Q: Which surface does this binder cover? The target is a DUF6922 domain-containing protein from Planctomycetota, and the starting design is a 75-residue minibinder.

Target: MDSTLPESWRVFFWDYDFASLRQEANRECVIGRMLSHGTWDAIAWTRNTYGDAAIREWILRHEGRCLTSEQLRFWELVLDLPSDAVDAWIAVPERKIWEGTGSA

Starting design: MSLEEEAFELVVEIAGLIEKEEGSMDKALDIAAKLIKLFKKSKDPDWWKEAMELLKKNVKSDNFYEEAEYLYENR

Folding the sequences together gives this model.
């Protein structure tokens, strides 16, 4: 059974139909929003819910999109991300280009 | 838990305190990344001495240092 998200996280998903979000079915956008906008408690929940390996794969697959340079350097050290990849992602001049189709 | 994993988790706890004290997730993450770098460069007890110096430069709350030291001593 796919869980709904804890109500505490609604504030990070202002642009979604929050009640419709499901933990596994929507894990891609959930991980992304929690990493980019979440408080420290939201980060802890994300680590416990999906695991560090899933977070690492998410960051790599999305090429660091939606994360700040500070966030990327933190995860680089904690998750052992390739330094040359993180350097390249941070060097992108216009980070807003990866906001996508306007979902946030 | 390895000594490296213990240090990483201590840094995570300290980052939570920084966010609470400063109200800034970005600042907490930046300082956390710097602390992890210090640990990888220098090991206990030298890394903690350098870590406290870094925290004093970047966090302006006097009560914070007592809390951080407590976390280190009780890790």
């Amino acid at each position: 059974m796919d869980s709904t998200l804890p109500e505490s996280w609604r504030v990070f998903f202002w642009d979604y139909d929050f009640a419709s979000l499901r933990q596994e079915a929507n894990r891609e956008c959930v991980i992304g929003r929690m990493l980019s906008h979440g408080t420290w408690d939201a980060i802890a929940w994300t680590r416990n819910t999906y695991g560090d390996a899933a977070i690492r794969e998410w960051i790599l697959r999305h090429e660091g999109r939606c994360l700040t340079s500070e966030q990327l350097r933190f995860w680089e050290l904690v998750l052992d991300l390739p330094s040359d990849a993180v350097d390249a992602w941070i060097a992108v001049p216009e980070r807003k280009i990866w906001e996508g189709t306007g979902s946030a | 838990m390895s000594l490296e994993e213990e240090a990483f988790e201590l840094v995570v706890e300290i980052a939570g305190l920084i966010e609470k004290e400063e109200g800034s997730m970005d600042k907490a993450l930046d300082i956390a990344a710097k602390l992890i770098k210090l640990f990888k460069k220098s090991k206990d007890p030298d890394w903690w001495k350098e870590a406290m110096e870094l925290l004093k430069k970047n966090v302006k709350s006097d009560n914070f240092y007592e809390e951080a030291e407590y976390l280190y001593e009780n890790r």

A: It covers a largely helical patch where the target's Trp40, Phe74 and Leu77 offer hydrophobic surface, with Thr39, Arg47, Glu70 and Gln71 nearby. The binder's first and second helices lie against it. Every structure and effect described here comes from computer prediction, not measurement.

Q: Take Glu19Arg, in the binder's first helix. Does this candidate gain or lose affinity?

A: It loses predicted affinity. Glu19 rests against the target's Thr39 and Trp40 and hydrogen-bonds to the Trp40 backbone. With arginine, no reliable binding arrangement emerges. Its side chain cannot accept a hydrogen bond as a carboxylate does, which may be the problem.

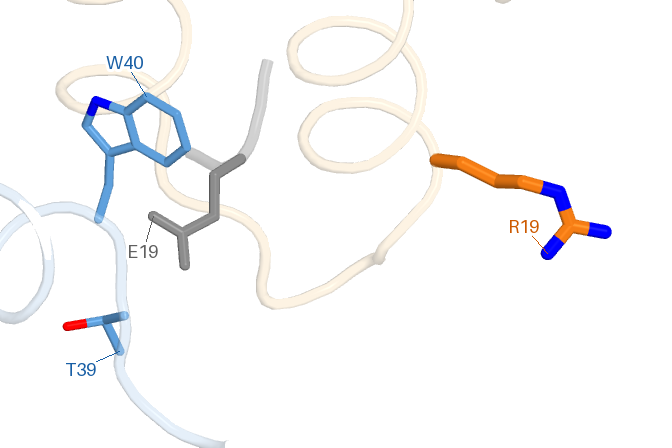
Glu19Arg beside the target's Thr39 and Trp40, with the old side chain in gray, the new one in orange and target residues in blue. Dashes in these pictures mark polar contacts in a single prediction; the text counts only contacts that most of the models share.

Q: Does Gly16Tyr make the binder less effective?

A: Yes, it is predicted to be less effective. Gly16, in the first helix, only grazes the target's Trp40, and the tyrosine candidate cannot be placed with confidence. There may be too little room for a ring.

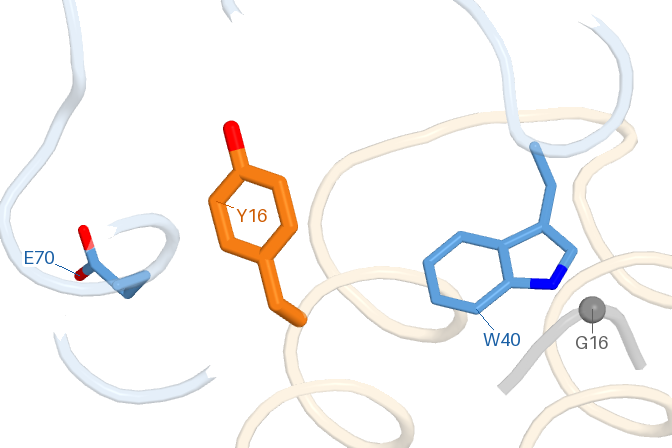
Gly16Tyr near the target's Trp40 and Glu70.

Q: Is the candidate with Ala32Asp and Lys37Ile, both in the second helix, a better binder than the starting design?

A: No, it is modelled as a poorer one, with an uncertain position on the target. Ala32 sits against the target's Phe74, while Lys37 has no consistent contact. A charge pressed onto an aromatic face is a plausible cost, but the two effects cannot be separated.

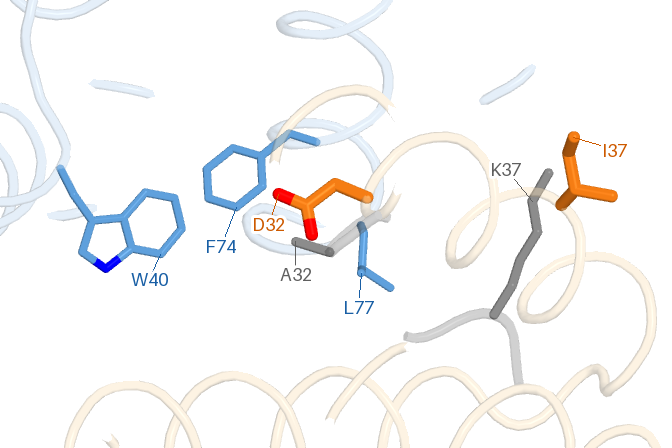
Ala32Asp and Lys37Ile with the target's Trp40, Phe74 and Leu77.

Q: Is Glu19Gln an upgrade?

A: No, a predicted downgrade. Glutamine keeps the reach of Glu19, yet no dependable fit replaces the contacts with the target's Thr39 and Trp40. This suggests that the negative charge matters, perhaps by strengthening the backbone hydrogen bond.

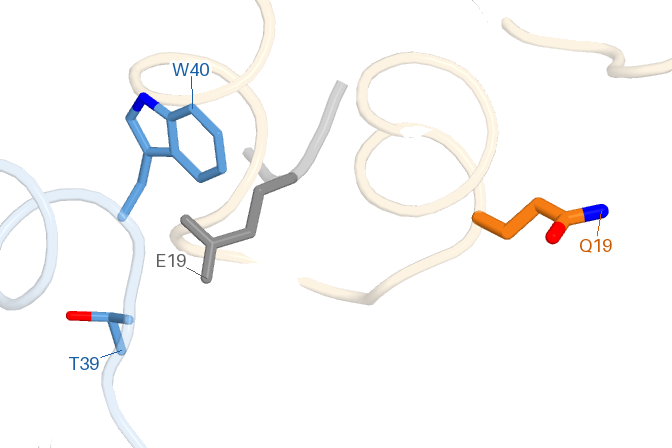
Glu19Gln beside the target's Thr39 and Trp40.

Q: If the binder carried Ile36Glu, would binding get stronger?

A: No, it is expected to weaken. Ile36, in the second helix, leans on the target's Leu77, and with glutamate the complex becomes uncertain. A carboxylate probably pays to shed water there and gets nothing back from leucine.

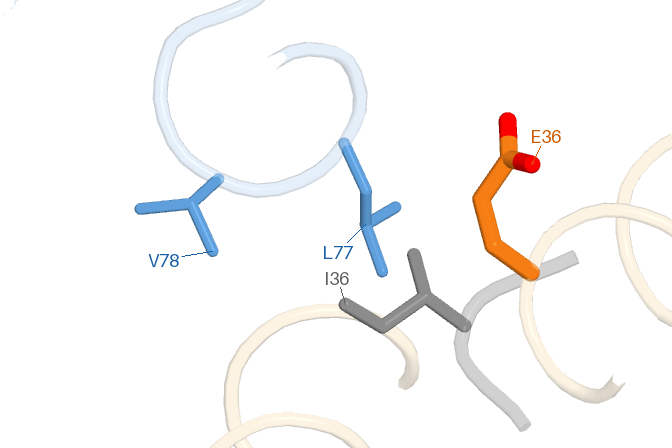
Ile36Glu near the target's Leu77 and Val78.

Q: Tell me whether Glu19Asn gains or loses affinity.

A: Computed affinity falls, and the binder has no clear placement. Asparagine lacks both the charge and the length with which Glu19 meets the target's Thr39 and Trp40. The starting design remains the working design.

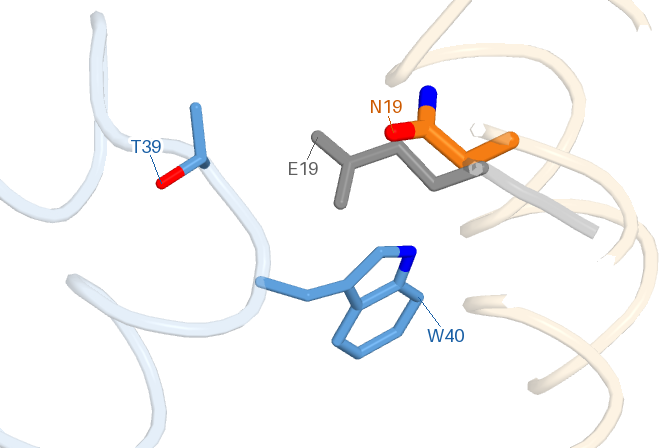
Glu19Asn beside the target's Thr39 and Trp40.

Q: Do Glu13Asp and Ala32Gly together make the binder less effective?

A: No, more effective in the prediction, and both enter the working design. Position 13, in the first helix, has no lasting target contact with either residue. Ala32 rests on the target's Phe74, whereas glycine just brushes it. Losing the methyl might let the helix settle closer, but the contacts do not explain the gain, and either mutation could be responsible.

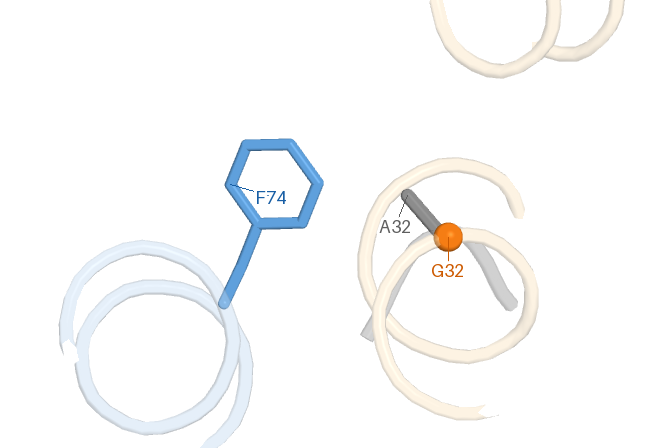
Ala32Gly next to the target's Phe74.

Q: Does Ile36Val give a better binder than this working design?

A: No, a far poorer one by prediction. Ile36 now lies against the target's Leu77 and Val78, and the valine candidate finds no convincing fit. Valine is also hydrophobic and branched but one carbon smaller, so reach appears to matter.

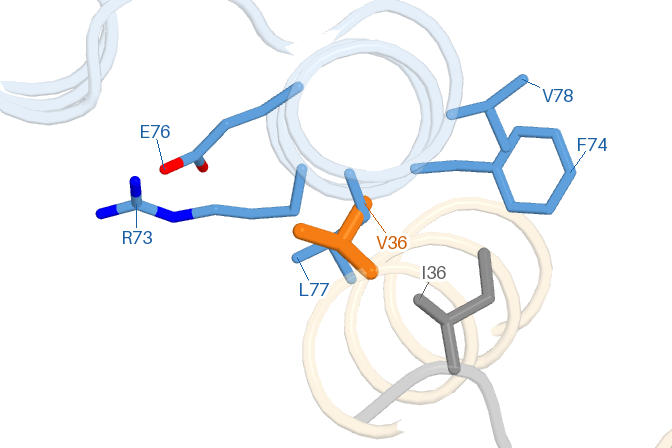
Ile36Val with the target's Arg73, Phe74, Glu76, Leu77 and Val78.

Q: Is Leu29Pro an upgrade?

A: No, it is a large predicted downgrade. Leu29, in the second helix, touches the target's Trp40, Glu70, Gln71 and Phe74. With proline, the binding arrangement is unresolved. Proline offers less reach and lacks the backbone NH a helix needs, so it probably harms both packing and helix shape.

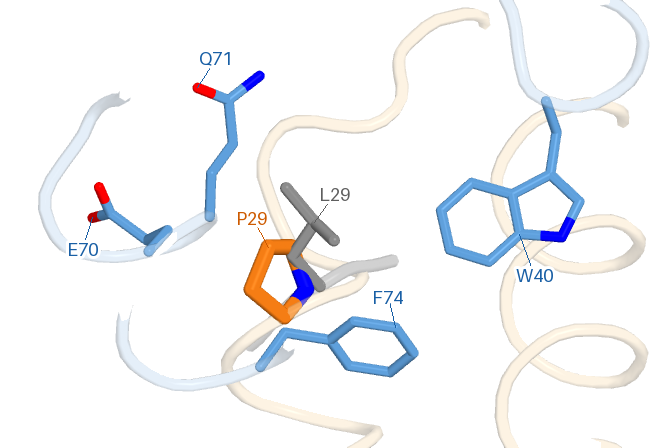
Leu29Pro among the target's Trp40, Glu70, Gln71 and Phe74.

Q: Would binding get stronger with Ala33Thr?

A: Yes, it is expected to strengthen, and Thr33 joins the working design. Ala33, in the second helix, skims the target's Phe74 and Leu77. Threonine skims those and Arg73 too. Such light contacts leave the reason for the gain unclear.

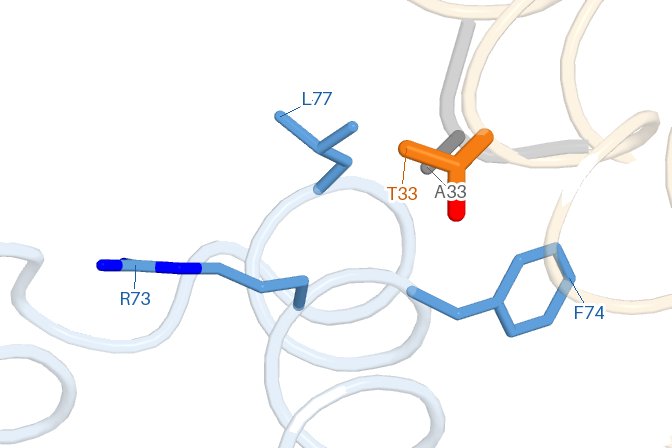
Ala33Thr near the target's Arg73, Phe74 and Leu77.

Q: Does Glu9Tyr gain or lose affinity?

A: It loses a great deal of predicted affinity. Glu9, in the first helix, forms a salt bridge with the target's Arg47, although it also lies near the like-charged Asp52. The tyrosine candidate has no reliable placement. Losing the bridge seems to outweigh any relief from repulsion.

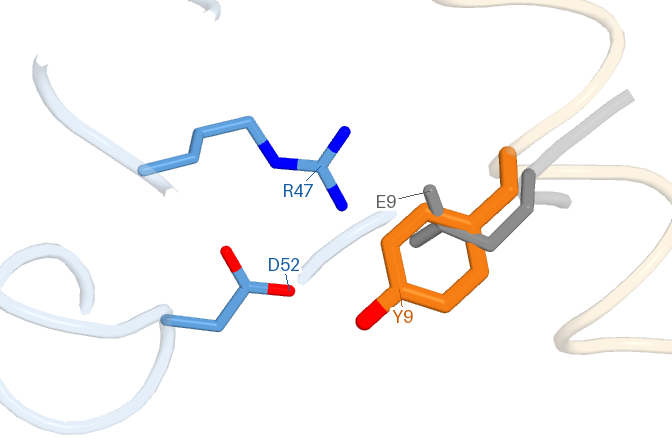
Glu9Tyr with the target's Arg47 and Asp52.

Q: Do Gly32Ser and Ile36Ser make the binder less effective?

A: Yes, much less effective in the model. Ser32 presses on the target's Phe74, which glycine only grazed. Ile36 covers both Phe74 and Leu77, but Ser36 keeps only Leu77, which the binder's Lys40 now also meets. Lost hydrophobic cover at 36 would fit the other substitutions there, though crowding at 32 may contribute.

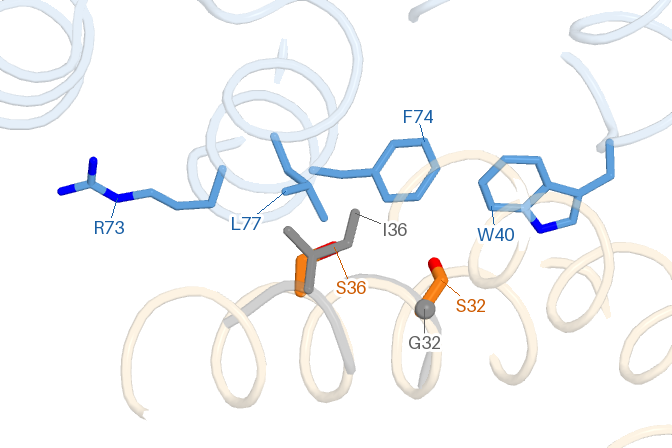
Gly32Ser and Ile36Ser with the target's Trp40, Arg73, Phe74 and Leu77.

Q: Is the candidate with Glu19Asp and Ile36Phe a better binder than the working design?

A: No, it is predicted to be far poorer, and where it would sit is unclear. In the working design, Glu19 touches the target's Trp40 and Ile36 touches Phe74 and Leu77. Aspartate keeps the charge but shortens the reach, while phenylalanine stays hydrophobic but adds bulk. Either could spoil the fit.

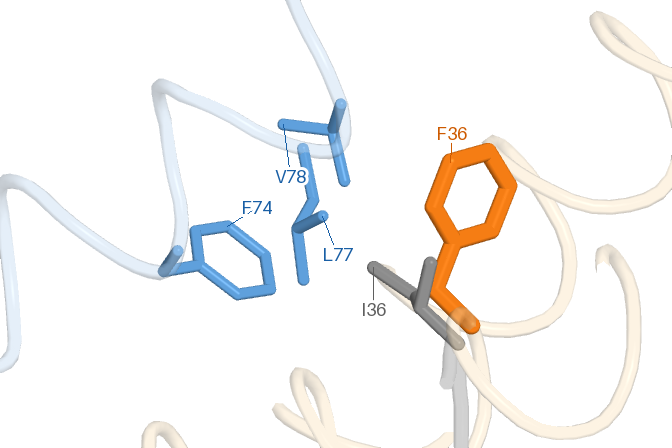
Ile36Phe near the target's Phe74, Leu77 and Val78.

Q: Is Glu19Arg with Leu29Gln an upgrade?

A: No, a steep computed downgrade, without a trustworthy arrangement. Arg19 has already fared poorly alone. Gln29 puts a polar amide where leucine meets the target's Trp40, Gln71 and Phe74, which may add to the loss, though its share is unknown.

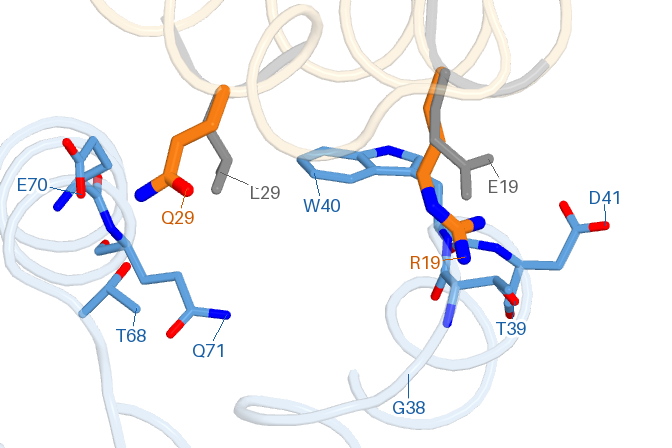
Glu19Arg and Leu29Gln with the target's Gly38, Thr39, Trp40, Asp41, Thr68, Glu70 and Gln71.

Q: If the binder carried Glu9Gln and Leu29Glu, would binding get stronger?

A: No, it is expected to weaken sharply, and the prediction settles on no clear complex. Gln9 cannot form the salt bridge to the target's Arg47. Glu29 brings a charge to leucine's place against Trp40 and Phe74, near the target's own Glu70. Both are plausible costs.

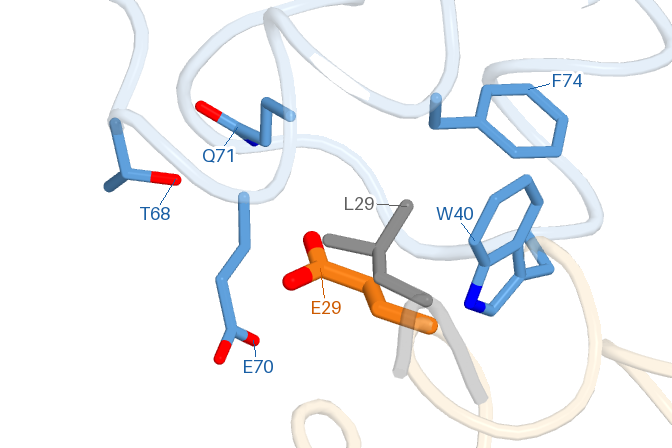
Leu29Glu among the target's Trp40, Thr68, Glu70, Gln71 and Phe74.

Q: Tell me whether Val12Met gains or loses affinity.

A: It gains predicted affinity, and Met12 goes into the working design. Val12, in the first helix, touches the target's Trp40 and makes a backbone hydrogen bond with it. Methionine keeps both and extends to Arg47 and Phe74, so its long, flexible side chain probably fills space that valine leaves open. Elsewhere, the binder's Lys40 picks up the target's Leu77, and its Met25 loses touch with Thr39.

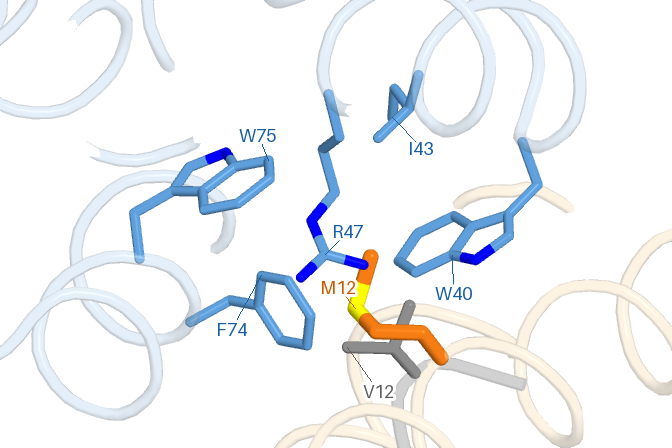
Val12Met with the target's Trp40, Ile43, Arg47, Phe74 and Trp75.

Q: Do Met25Ile and Lys37Arg make the binder less effective?

A: No, it is modelled as about equally effective, and neither is kept. Ile25, in the second helix, retains methionine's contact with the target's Trp40 and adds Thr39. Arg37 lies on Leu77 as lysine does, but comes close to the positive Arg73. The changes may offset each other, or both may matter little.

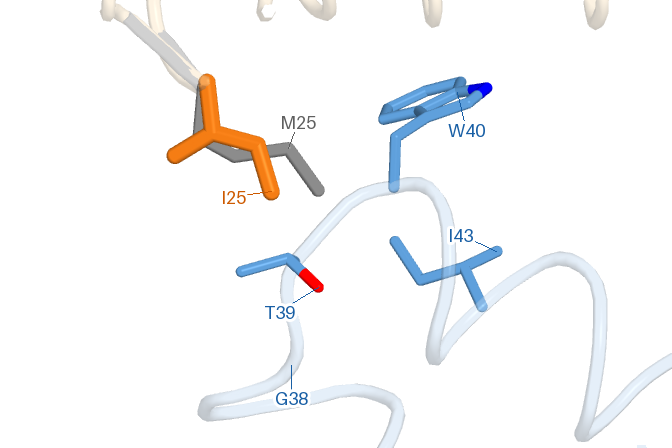
Met25Ile near the target's Gly38, Thr39, Trp40 and Ile43.

Q: Does Thr33Ser give a better binder than the working design?

A: No, they are predicted to be on par, so Thr33 stays. Both residues lightly touch the target's Phe74 and Leu77. The binder's Met25 gains contact with Thr39 and its Ala28 with Trp40, while its Lys40 trades packing against Leu77 for a hydrogen bond to that residue's backbone. Threonine's methyl therefore seems dispensable.

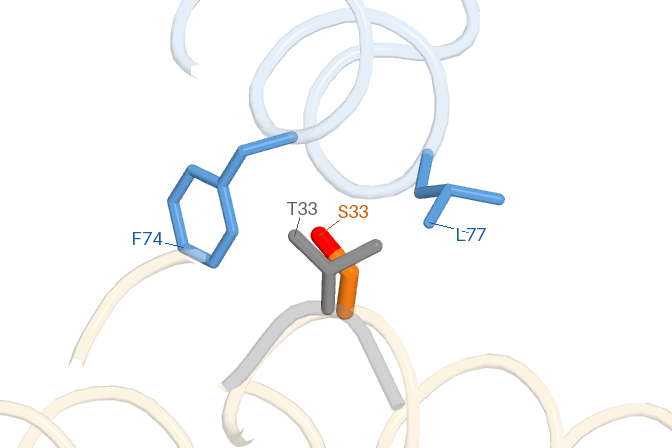
Thr33Ser near the target's Phe74 and Leu77.

Q: Is Glu22Thr with Leu29Tyr an upgrade?

A: Yes, a predicted upgrade, and both are kept. Position 22, in the first helix, makes no consistent target contact before or after. Tyr29 meets the same target residues as leucine, Trp40, Gln71 and Phe74, and its ring may suit those aromatic neighbours better, although Thr22 could contribute. The binder's Met25 gains Thr39 and its Ala28 gains Trp40, while its Glu19 stops leaning on Trp40.

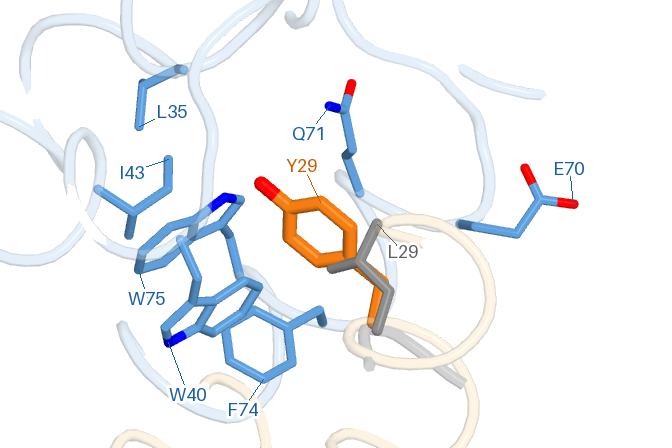
Leu29Tyr among the target's Leu35, Trp40, Ile43, Glu70, Gln71, Phe74 and Trp75.

Q: Which design comes out best overall?

A: This last working design, carrying Val12Met, Glu13Asp, Glu22Thr, Leu29Tyr, Ala32Gly and Ala33Thr. It is predicted to bind far better than the start, with a confidently modelled interface.

Final design: MSLEEEAFELVMDIAGLIEKETGSMDKAYDIGTKLIKLFKKSKDPDWWKEAMELLKKNVKSDNFYEEAEYLYENR

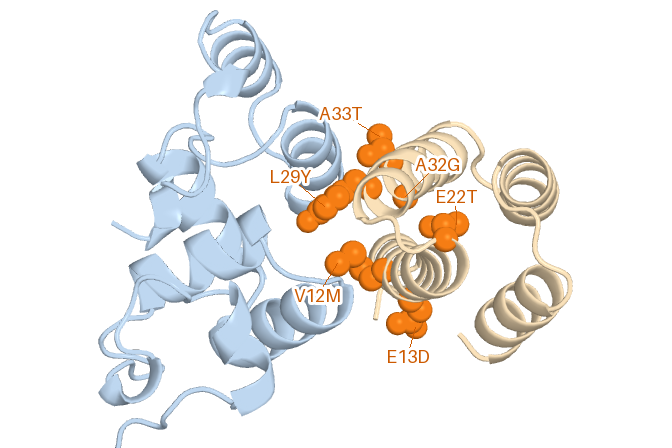
The whole final complex, with the target in pale blue, the binder in pale orange and side chains that differ from the start as orange spheres.

Q: What does this target want from a binder?

A: The predictions favor hydrophobic cover over the target's Trp40, Phe74 and Leu77. On the binder, that means a long, flexible methionine at 12, which also reaches Arg47 and Trp75, a large leucine or tyrosine at 29, and isoleucine at 36, where even valine falls short. The binder's Phe8, Ala15, Met25, Ala28, Lys37 and Lys40 pack around these.

They also favor two binder glutamates: Glu9 for the salt bridge to the target's Arg47, and Glu19 for contact with Thr39 and a hydrogen bond to the Trp40 backbone. Small residues appear to suit binder positions 16 and 32, and threonine or serine suits 33.

The changes to avoid, by these predictions, are replacing either glutamate, putting a bulky ring at 16 or proline at 29, and shortening or charging the side chain at 36. Glutamine or glutamate at 29, aspartate or serine at 32, and phenylalanine at 36 also look unfavorable, though each appears only alongside another mutation.